Client: My target is a carrier domain-containing protein from Kitasatospora: MTDQPAQTSPLHLRVAEMAVAASDGSLPLDGVVAGTATFADFGMSSLSFLRLIDSLENEFGIYVDLEEAAGTLTTVDGLLRYMDGQGIDVHAG

The starting binder is a nanobody: QVQLVETGGGLVQPGGSLRLSCTASGFTFSPNLITWYRQAPGKQRELVAVINVLIGDANYTDSVRGRFTISRDNTKNMVYLQMNSLKPEDTAVYYCNVGTRRSWGQGTQVTVSS

Modelled complex:
């Protein structure tokens, strides 16, 4: 699956907004949408990251295993790829 | 296979304190993140506190910051949540977790009521 950071789907934007909300607004939305650096590079704390994961699980009814997903949940595109593997249609609006 | 056992819950009056304990069994297990969550009736499970054992950093959700303290006792393989100045809105079942997110203990009930 090819990442498309310059093309923003409705779901890509929603997940980016969820990441910013989980950080109480501390992450830069434009940078998160663009996906040119990781959440940690933008300063996301472990608490904020886990809040994001919890939000994704609640919103989309998925189950995230952090041991299984190690190293892949660092950007919005990484989250979308993981969600796609869980059966979420990440290309729909 | 990790098994998590939460203890220390109970009924307390507002302003009271409780110390919750979490024992992770299933043997040699050293997670990077150790968390406490809580779930009130009719609400979603929410993150309360996390300790990152690699950097020694602890973080708390705003509603408990300054009142709750997460800590670890490596000599006993125990994690604690010290809860002070308890409020009725802290009433919930409290769970600890160690990163698997597929295996949750039964939790321990905390009820704050006059």
């Amino acid at each position: 699956m090819t990442d498309q950071p310059a093309q923003t789907s409705p779901l890509h934007l929603r997940v980016a907004e969820m990441a910013v909300a989980a950080s109480d607004g501390s992450l830069p939305l434009d940078g998160v949408v663009a996906g040119t650096a990781t959440f940690a590079d933008f300063g996301m704390s472990s608490l904020s990251f886990l809040r994001l994961i919890d939000s994704l699980e609640n919103e989309f009814g998925i189950y995230v295993d952090l041991e299984e997903a190690a190293g892949t949940l660092t950007t919005v595109d990484g989250l979308l790829r993981y969600m796609d593997g869980q059966g979420i249609d990440v290309h729909a609006g | 296979q990790v098994q998590l056992v939460e203890t220390g819950g109970g009924l307390v009056q507002p302003g009271g304190s409780l110390r919750l304990s979490c024992t992770a069994s299933g043997f040699t297990f050293s997670p990077n993140l150790i968390t406490w969550y809580r779930q009130a009736p009719g609400k979603q499970r929410e993150l309360v506190a996390v300790i990152n054992v690699l950097i020694g950093d602890a973080n708390y959700t705003d509603s408990v910051r300054g009142r709750f303290t997460i800590s670890r006792d490596n000599t006993k393989n125990m994690v604690y949540l010290q809860m002070n100045s308890l409020k009725p809105e802290d009433t919930a079942v409290y769970y600890c977790n160690v990163g698997t997110r597929r295996s949750w203990g039964q939790g321990t009930q905390v009820t704050v009521s006059s």

Where does it sit?

Consultant: On a mostly helical surface, where target Leu47, Leu50, Ile53 and Leu66 lie alongside acidic Asp54, Glu57 and Glu67. Binder Leu33, Leu47 and Val50 gather around target Leu50, while binder Arg101 pairs with target Asp54 and Glu57. Numbering is sequential along each chain, not by an antibody scheme. All structures and outcomes here are computed predictions, not measurements.

Client: What does Thr35Val in CDR1 do?

Consultant: The predicted effect is positive. Threonine only grazes target Leu50, whereas valine packs against it, probably because a methyl suits leucine better than a hydroxyl does. The backbones of binder Asn32, Leu33 and Gly99 also gain hydrogen bonds to target Glu67, though Arg101 leaves target Leu66. This variant becomes the parent sequence, on which further changes are made.

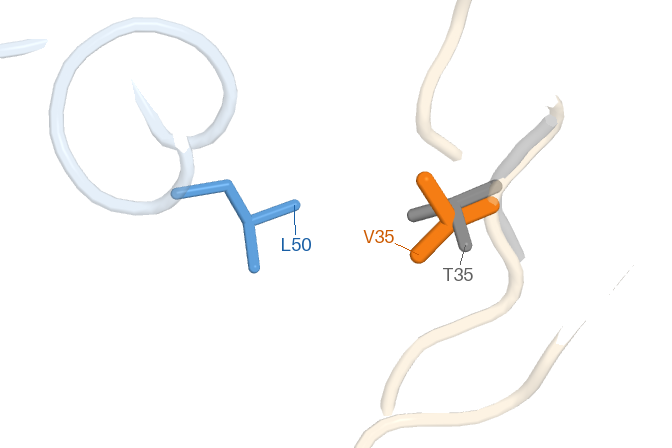
Thr35Val beside target Leu50, with the old side chain gray, the new one orange and the target blue. Here and below, any dashes link polar atoms that lie close in one sampled model; a bond that most other predictions lack is treated as absent in the text.

Client: And Val98Ser in CDR3?

Consultant: It is predicted to bind worse, so valine stays. Valine scarcely reaches target Glu67, and the serine variant has no reliable placement, so the contacts do not explain the loss.

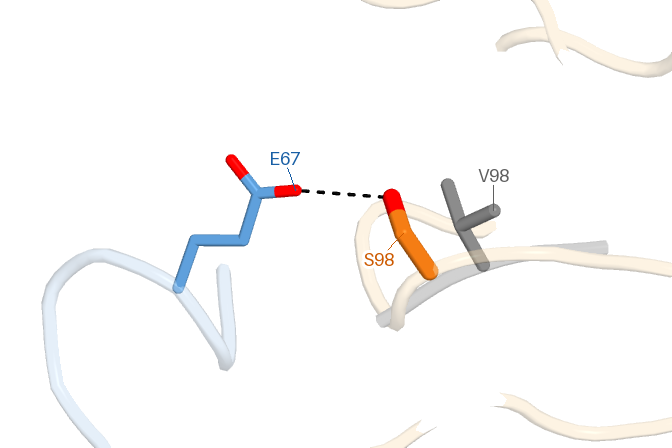
Val98Ser beside target Glu67.

Client: What about Gly99Thr, next door?

Consultant: The modelled interface deteriorates sharply. Glycine's backbone hydrogen-bonds to the backbone of target Leu66 and to target Glu67. With threonine no convincing complex emerges, perhaps because so close an approach leaves no room for a side chain.

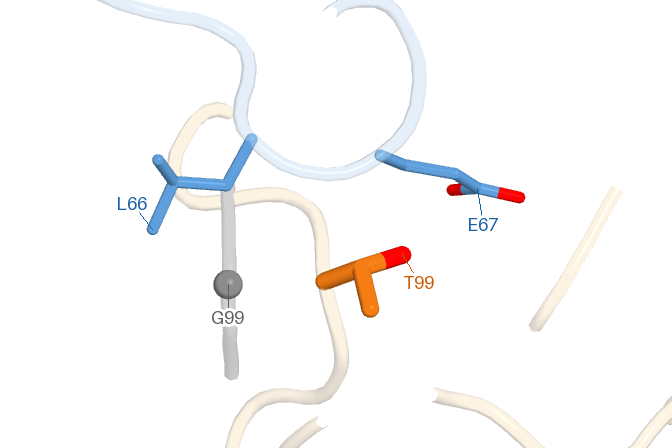
Gly99Thr with target Leu66 and Glu67.

Client: How does Arg101Lys in CDR3 fare?

Consultant: It is a far poorer predicted binder, with no dependable pose. Arginine forms salt bridges with target Asp54 and Glu57 and a hydrogen bond to the backbone of target Val64. Lysine keeps the charge, but its single amine probably cannot span those partners as the broad guanidinium group does.

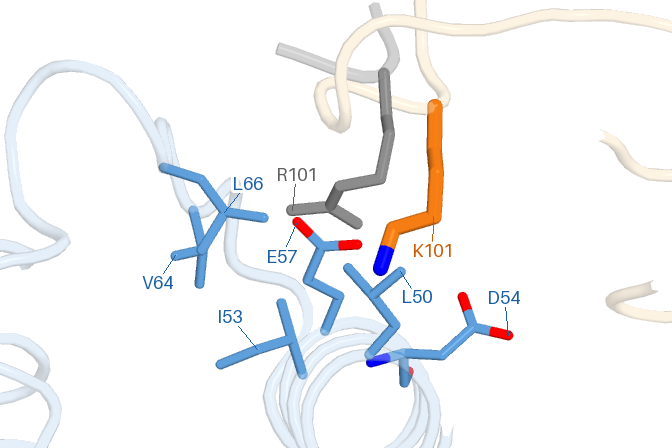
Arg101Lys with target Asp54, Glu57 and Val64.

Client: And Thr100Phe, in the same loop?

Consultant: The predicted effect is strongly negative. Threonine rests against target Glu67 while its backbone hydrogen-bonds to target Tyr63. The variant cannot be placed with confidence; a bulky ring may crowd this closely fitted loop.

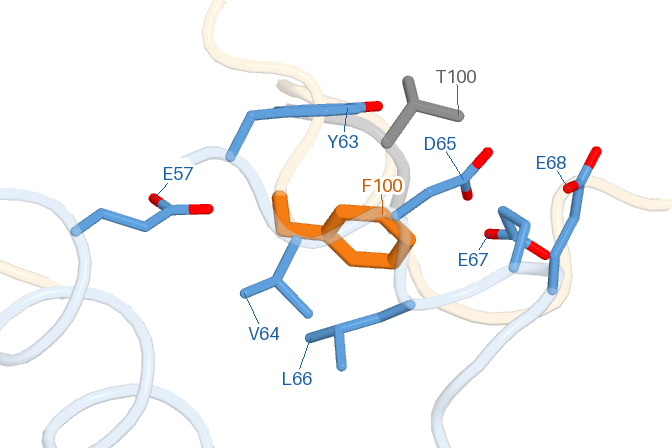
Thr100Phe laid onto the parent's pose, near target Tyr63 and Glu67.

Client: What happens with Asn59Ser in CDR2?

Consultant: The modelled interface improves, and the change joins the parent sequence. Asparagine merely leans on target Leu47, whereas serine hydrogen-bonds to that residue's backbone. The shorter side chain seems to put its hydroxyl at a suitable distance.

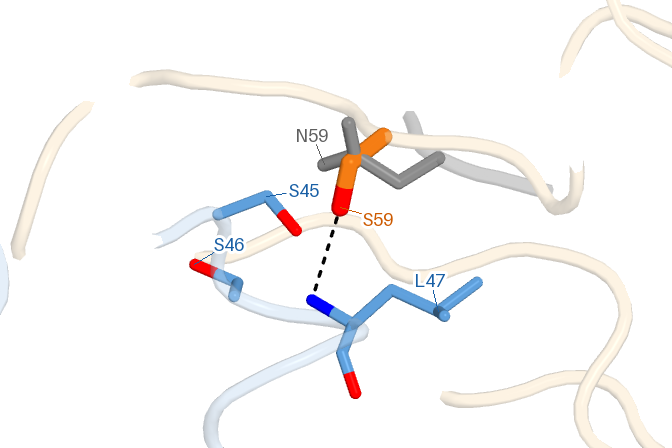
Asn59Ser with target Ser45, Ser46 and Leu47.

Client: What about Thr100His?

Consultant: It is a poorer predicted binder, so threonine stays. Histidine packs against target Ile53, Tyr63 and Leu66 and hydrogen-bonds to target Glu57. However, binder Leu33 and Gly99 lose their backbone bonds to target Glu67 and Leu66 respectively, and binder Asn52 stops packing against target Ser46. The ring's new contacts apparently cost more than they bring.

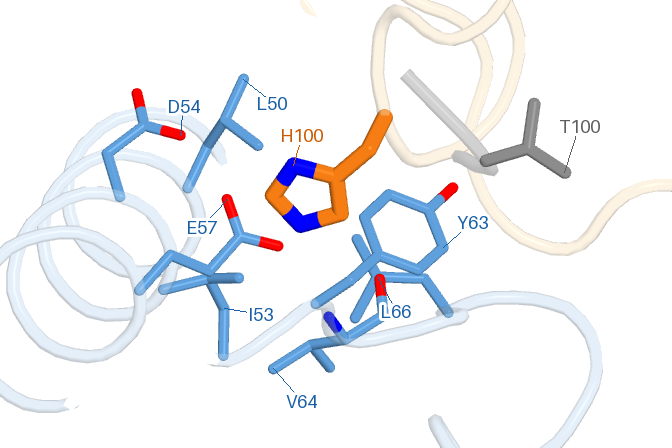
Thr100His with target Ile53, Glu57, Tyr63 and Leu66.

Client: And Gly99Asn?

Consultant: It is predicted to bind much worse, and its position on the target is uncertain. A polar side chain appears no substitute for glycine's close backbone bonding to target Leu66 and Glu67.

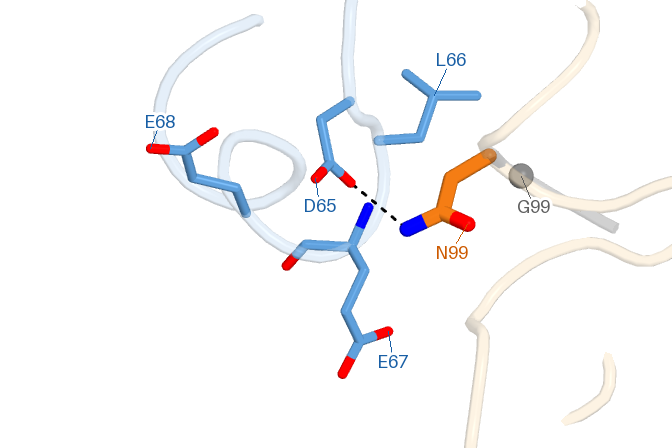
Gly99Asn with target Asp65, Leu66, Glu67 and Glu68.

Client: How about Arg101His?

Consultant: The modelled interface deteriorates severely, leaving no trustworthy pose. Histidine is shorter and mostly uncharged, so it probably cannot reproduce arginine's salt bridges to target Asp54 and Glu57.

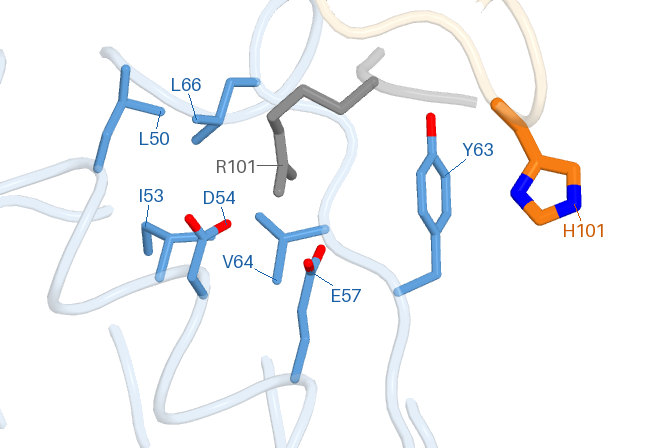
Arg101His laid onto the parent's pose, near target Asp54, Glu57 and Val64.

Client: What does Arg102Ser in CDR3 do?

Consultant: The predicted effect is neutral, and the parent sequence keeps arginine. Packing against target Tyr63 dwindles to a light touch, and binder Asn52 no longer packs against target Ser46. Neither contact seems decisive here.

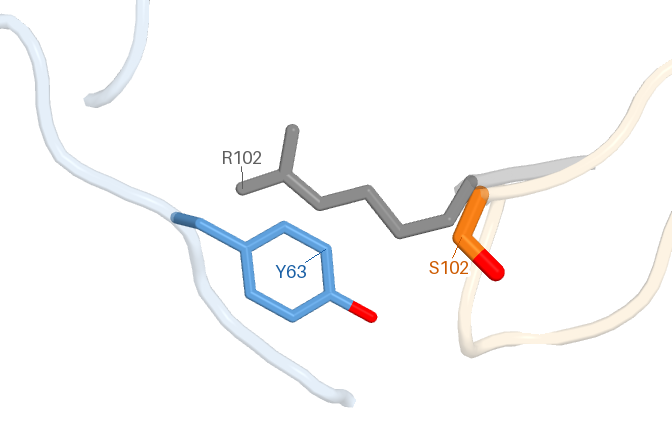
Arg102Ser beside target Tyr63.

Client: And Asp57Asn in CDR2?

Consultant: That is a much poorer predicted binder. Aspartate hydrogen-bonds to target Ser46, while the variant finds no clear placement. The two residues are similar in size, which suggests that the charged carboxylate, a stronger hydrogen-bond acceptor, matters.

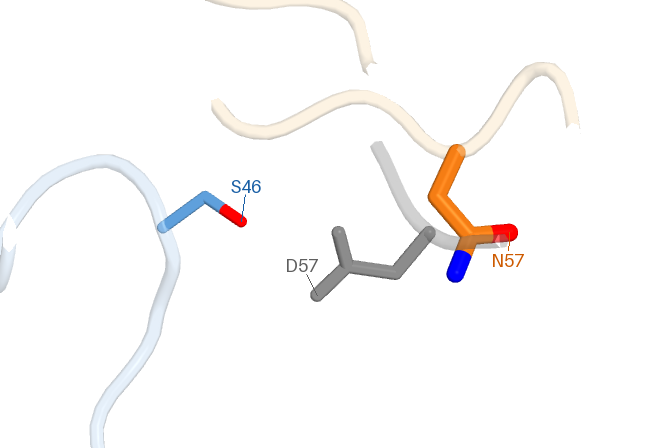
Asp57Asn beside target Ser46.

Client: What about Val53Ser, also in CDR2?

Consultant: It is predicted to bind better and becomes the parent sequence. Neither residue touches the target consistently, so the effect is presumably indirect, perhaps through a shift in the loop. Neighboring binder Leu54 now packs against target Ala70, although Gly99 and Thr100 lose their contacts with target Glu67.

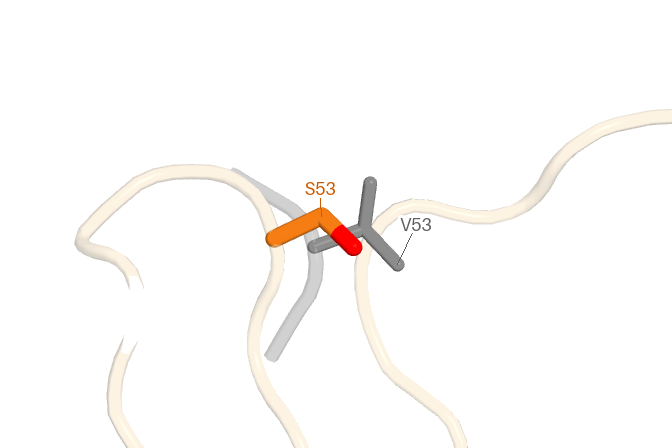
Val53Ser, with no target residue close enough to draw.

Client: How does Gly99Leu fare?

Consultant: The predicted effect is strongly negative, with no credible complex. Glycine's backbone bond to target Leu66 may need either the space or the flexibility that only glycine offers, since threonine and asparagine fare similarly.

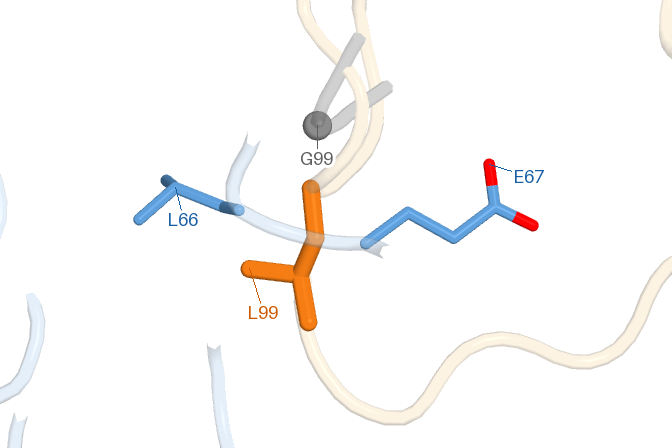
Gly99Leu with target Leu66 and Glu67.

Client: And Leu33Arg in CDR1?

Consultant: It is predicted to bind far worse. Leucine lies against target Ala70, with its backbone bonded to target Glu67. The variant has no settled pose; a long, charged side chain probably suits this largely nonpolar patch poorly, despite the nearby acid.

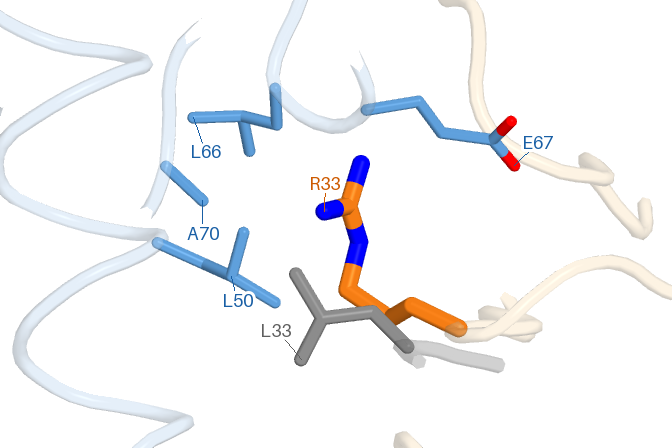
Leu33Arg with target Leu50, Leu66, Glu67 and Ala70.

Client: What happens with Asp57Glu?

Consultant: Predicted binding is about the same, so aspartate stays. Glutamate preserves the hydrogen bonds to the side chain and backbone of target Ser46 and adds packing against target Ser45 and Ser46, while binder Asn32 loses its bonds to target Glu67. Either length of acid seems acceptable.

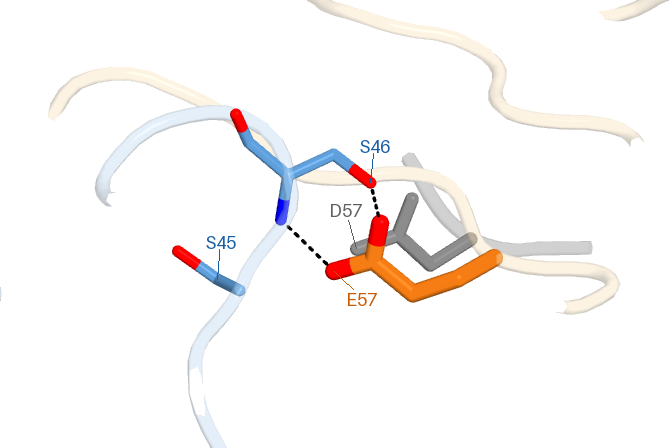
Asp57Glu with target Ser45 and Ser46.

Client: What about Val98Ser on the current parent sequence?

Consultant: The modelled interface improves, and the change is kept. Valine has no stable target contact here, whereas serine hydrogen-bonds to target Glu67 and packs against it. Binder Thr100 regains its contact with that glutamate, though Asn32 loses its bonds to it and Arg101 loses packing against target Leu66. The same change is unfavorable before Asn59Ser and Val53Ser are present, so its value appears to depend on the surrounding sequence.

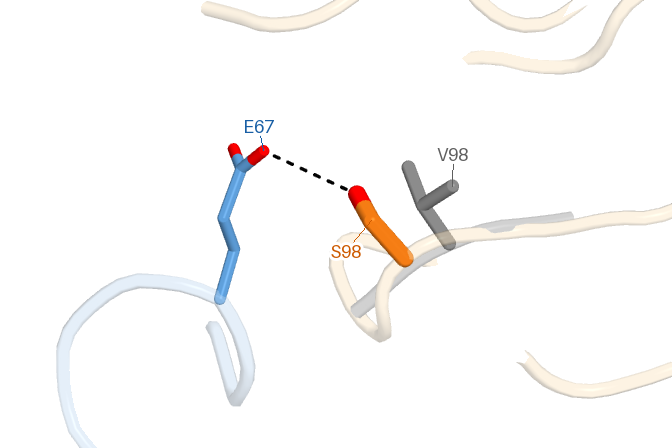
Val98Ser next to target Glu67.

Client: And Asp57Ser?

Consultant: It is a far poorer predicted binder and is not kept. Aspartate's hydrogen bonds to target Ser46 give way to a faint touch. Binder Asn52 and Ile55 lose packing against target Ser46 and Ala40 respectively, and Ser98 loses its bond to target Glu67. Taken with the asparagine and glutamate variants, this suggests that a carboxylate anchors CDR2.

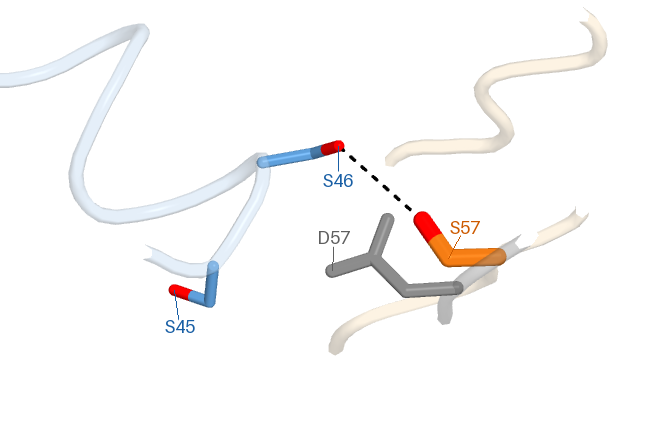
Asp57Ser with target Ser45 and Ser46.

Client: Which design comes out best overall?

Consultant: The one carrying Thr35Val, Val53Ser, Asn59Ser and Val98Ser: QVQLVETGGGLVQPGGSLRLSCTASGFTFSPNLIVWYRQAPGKQRELVAVINSLIGDASYTDSVRGRFTISRDNTKNMVYLQMNSLKPEDTAVYYCNSGTRRSWGQGTQVTVSS

It is predicted to bind far better than the starting nanobody, though confidence in its modelled interface is moderate.

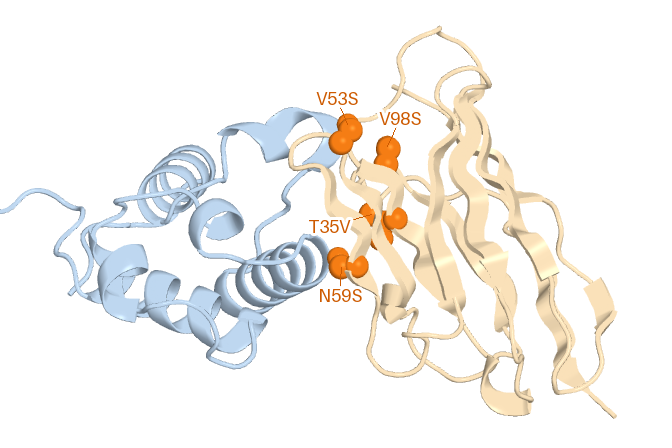
The final complex, with the target pale blue, the binder pale orange and the changed side chains as orange spheres.

Client: So what does this target want from a binder?

Consultant: The predictions favor nonpolar packing around target Leu50, supplied by binder Val35, Leu47 and Val50, together with precise polar contacts. In CDR2, they favor an acid at position 57 for target Ser46, serine at 59 for the backbone of target Leu47, and serine at 53, which seems to help indirectly.

In CDR3, they favor Gly99 against the backbone of target Leu66, compact Thr100 beside it, and Arg101 reaching target Glu57 and the backbone of target Val64. Serine at 98 suits target Glu67 once the CDR2 changes are present, while position 102 tolerates arginine or serine.

They argue against adding a side chain at binder position 99, placing a ring at 100, putting arginine at 33, removing the charge at 57, or replacing Arg101, even with lysine.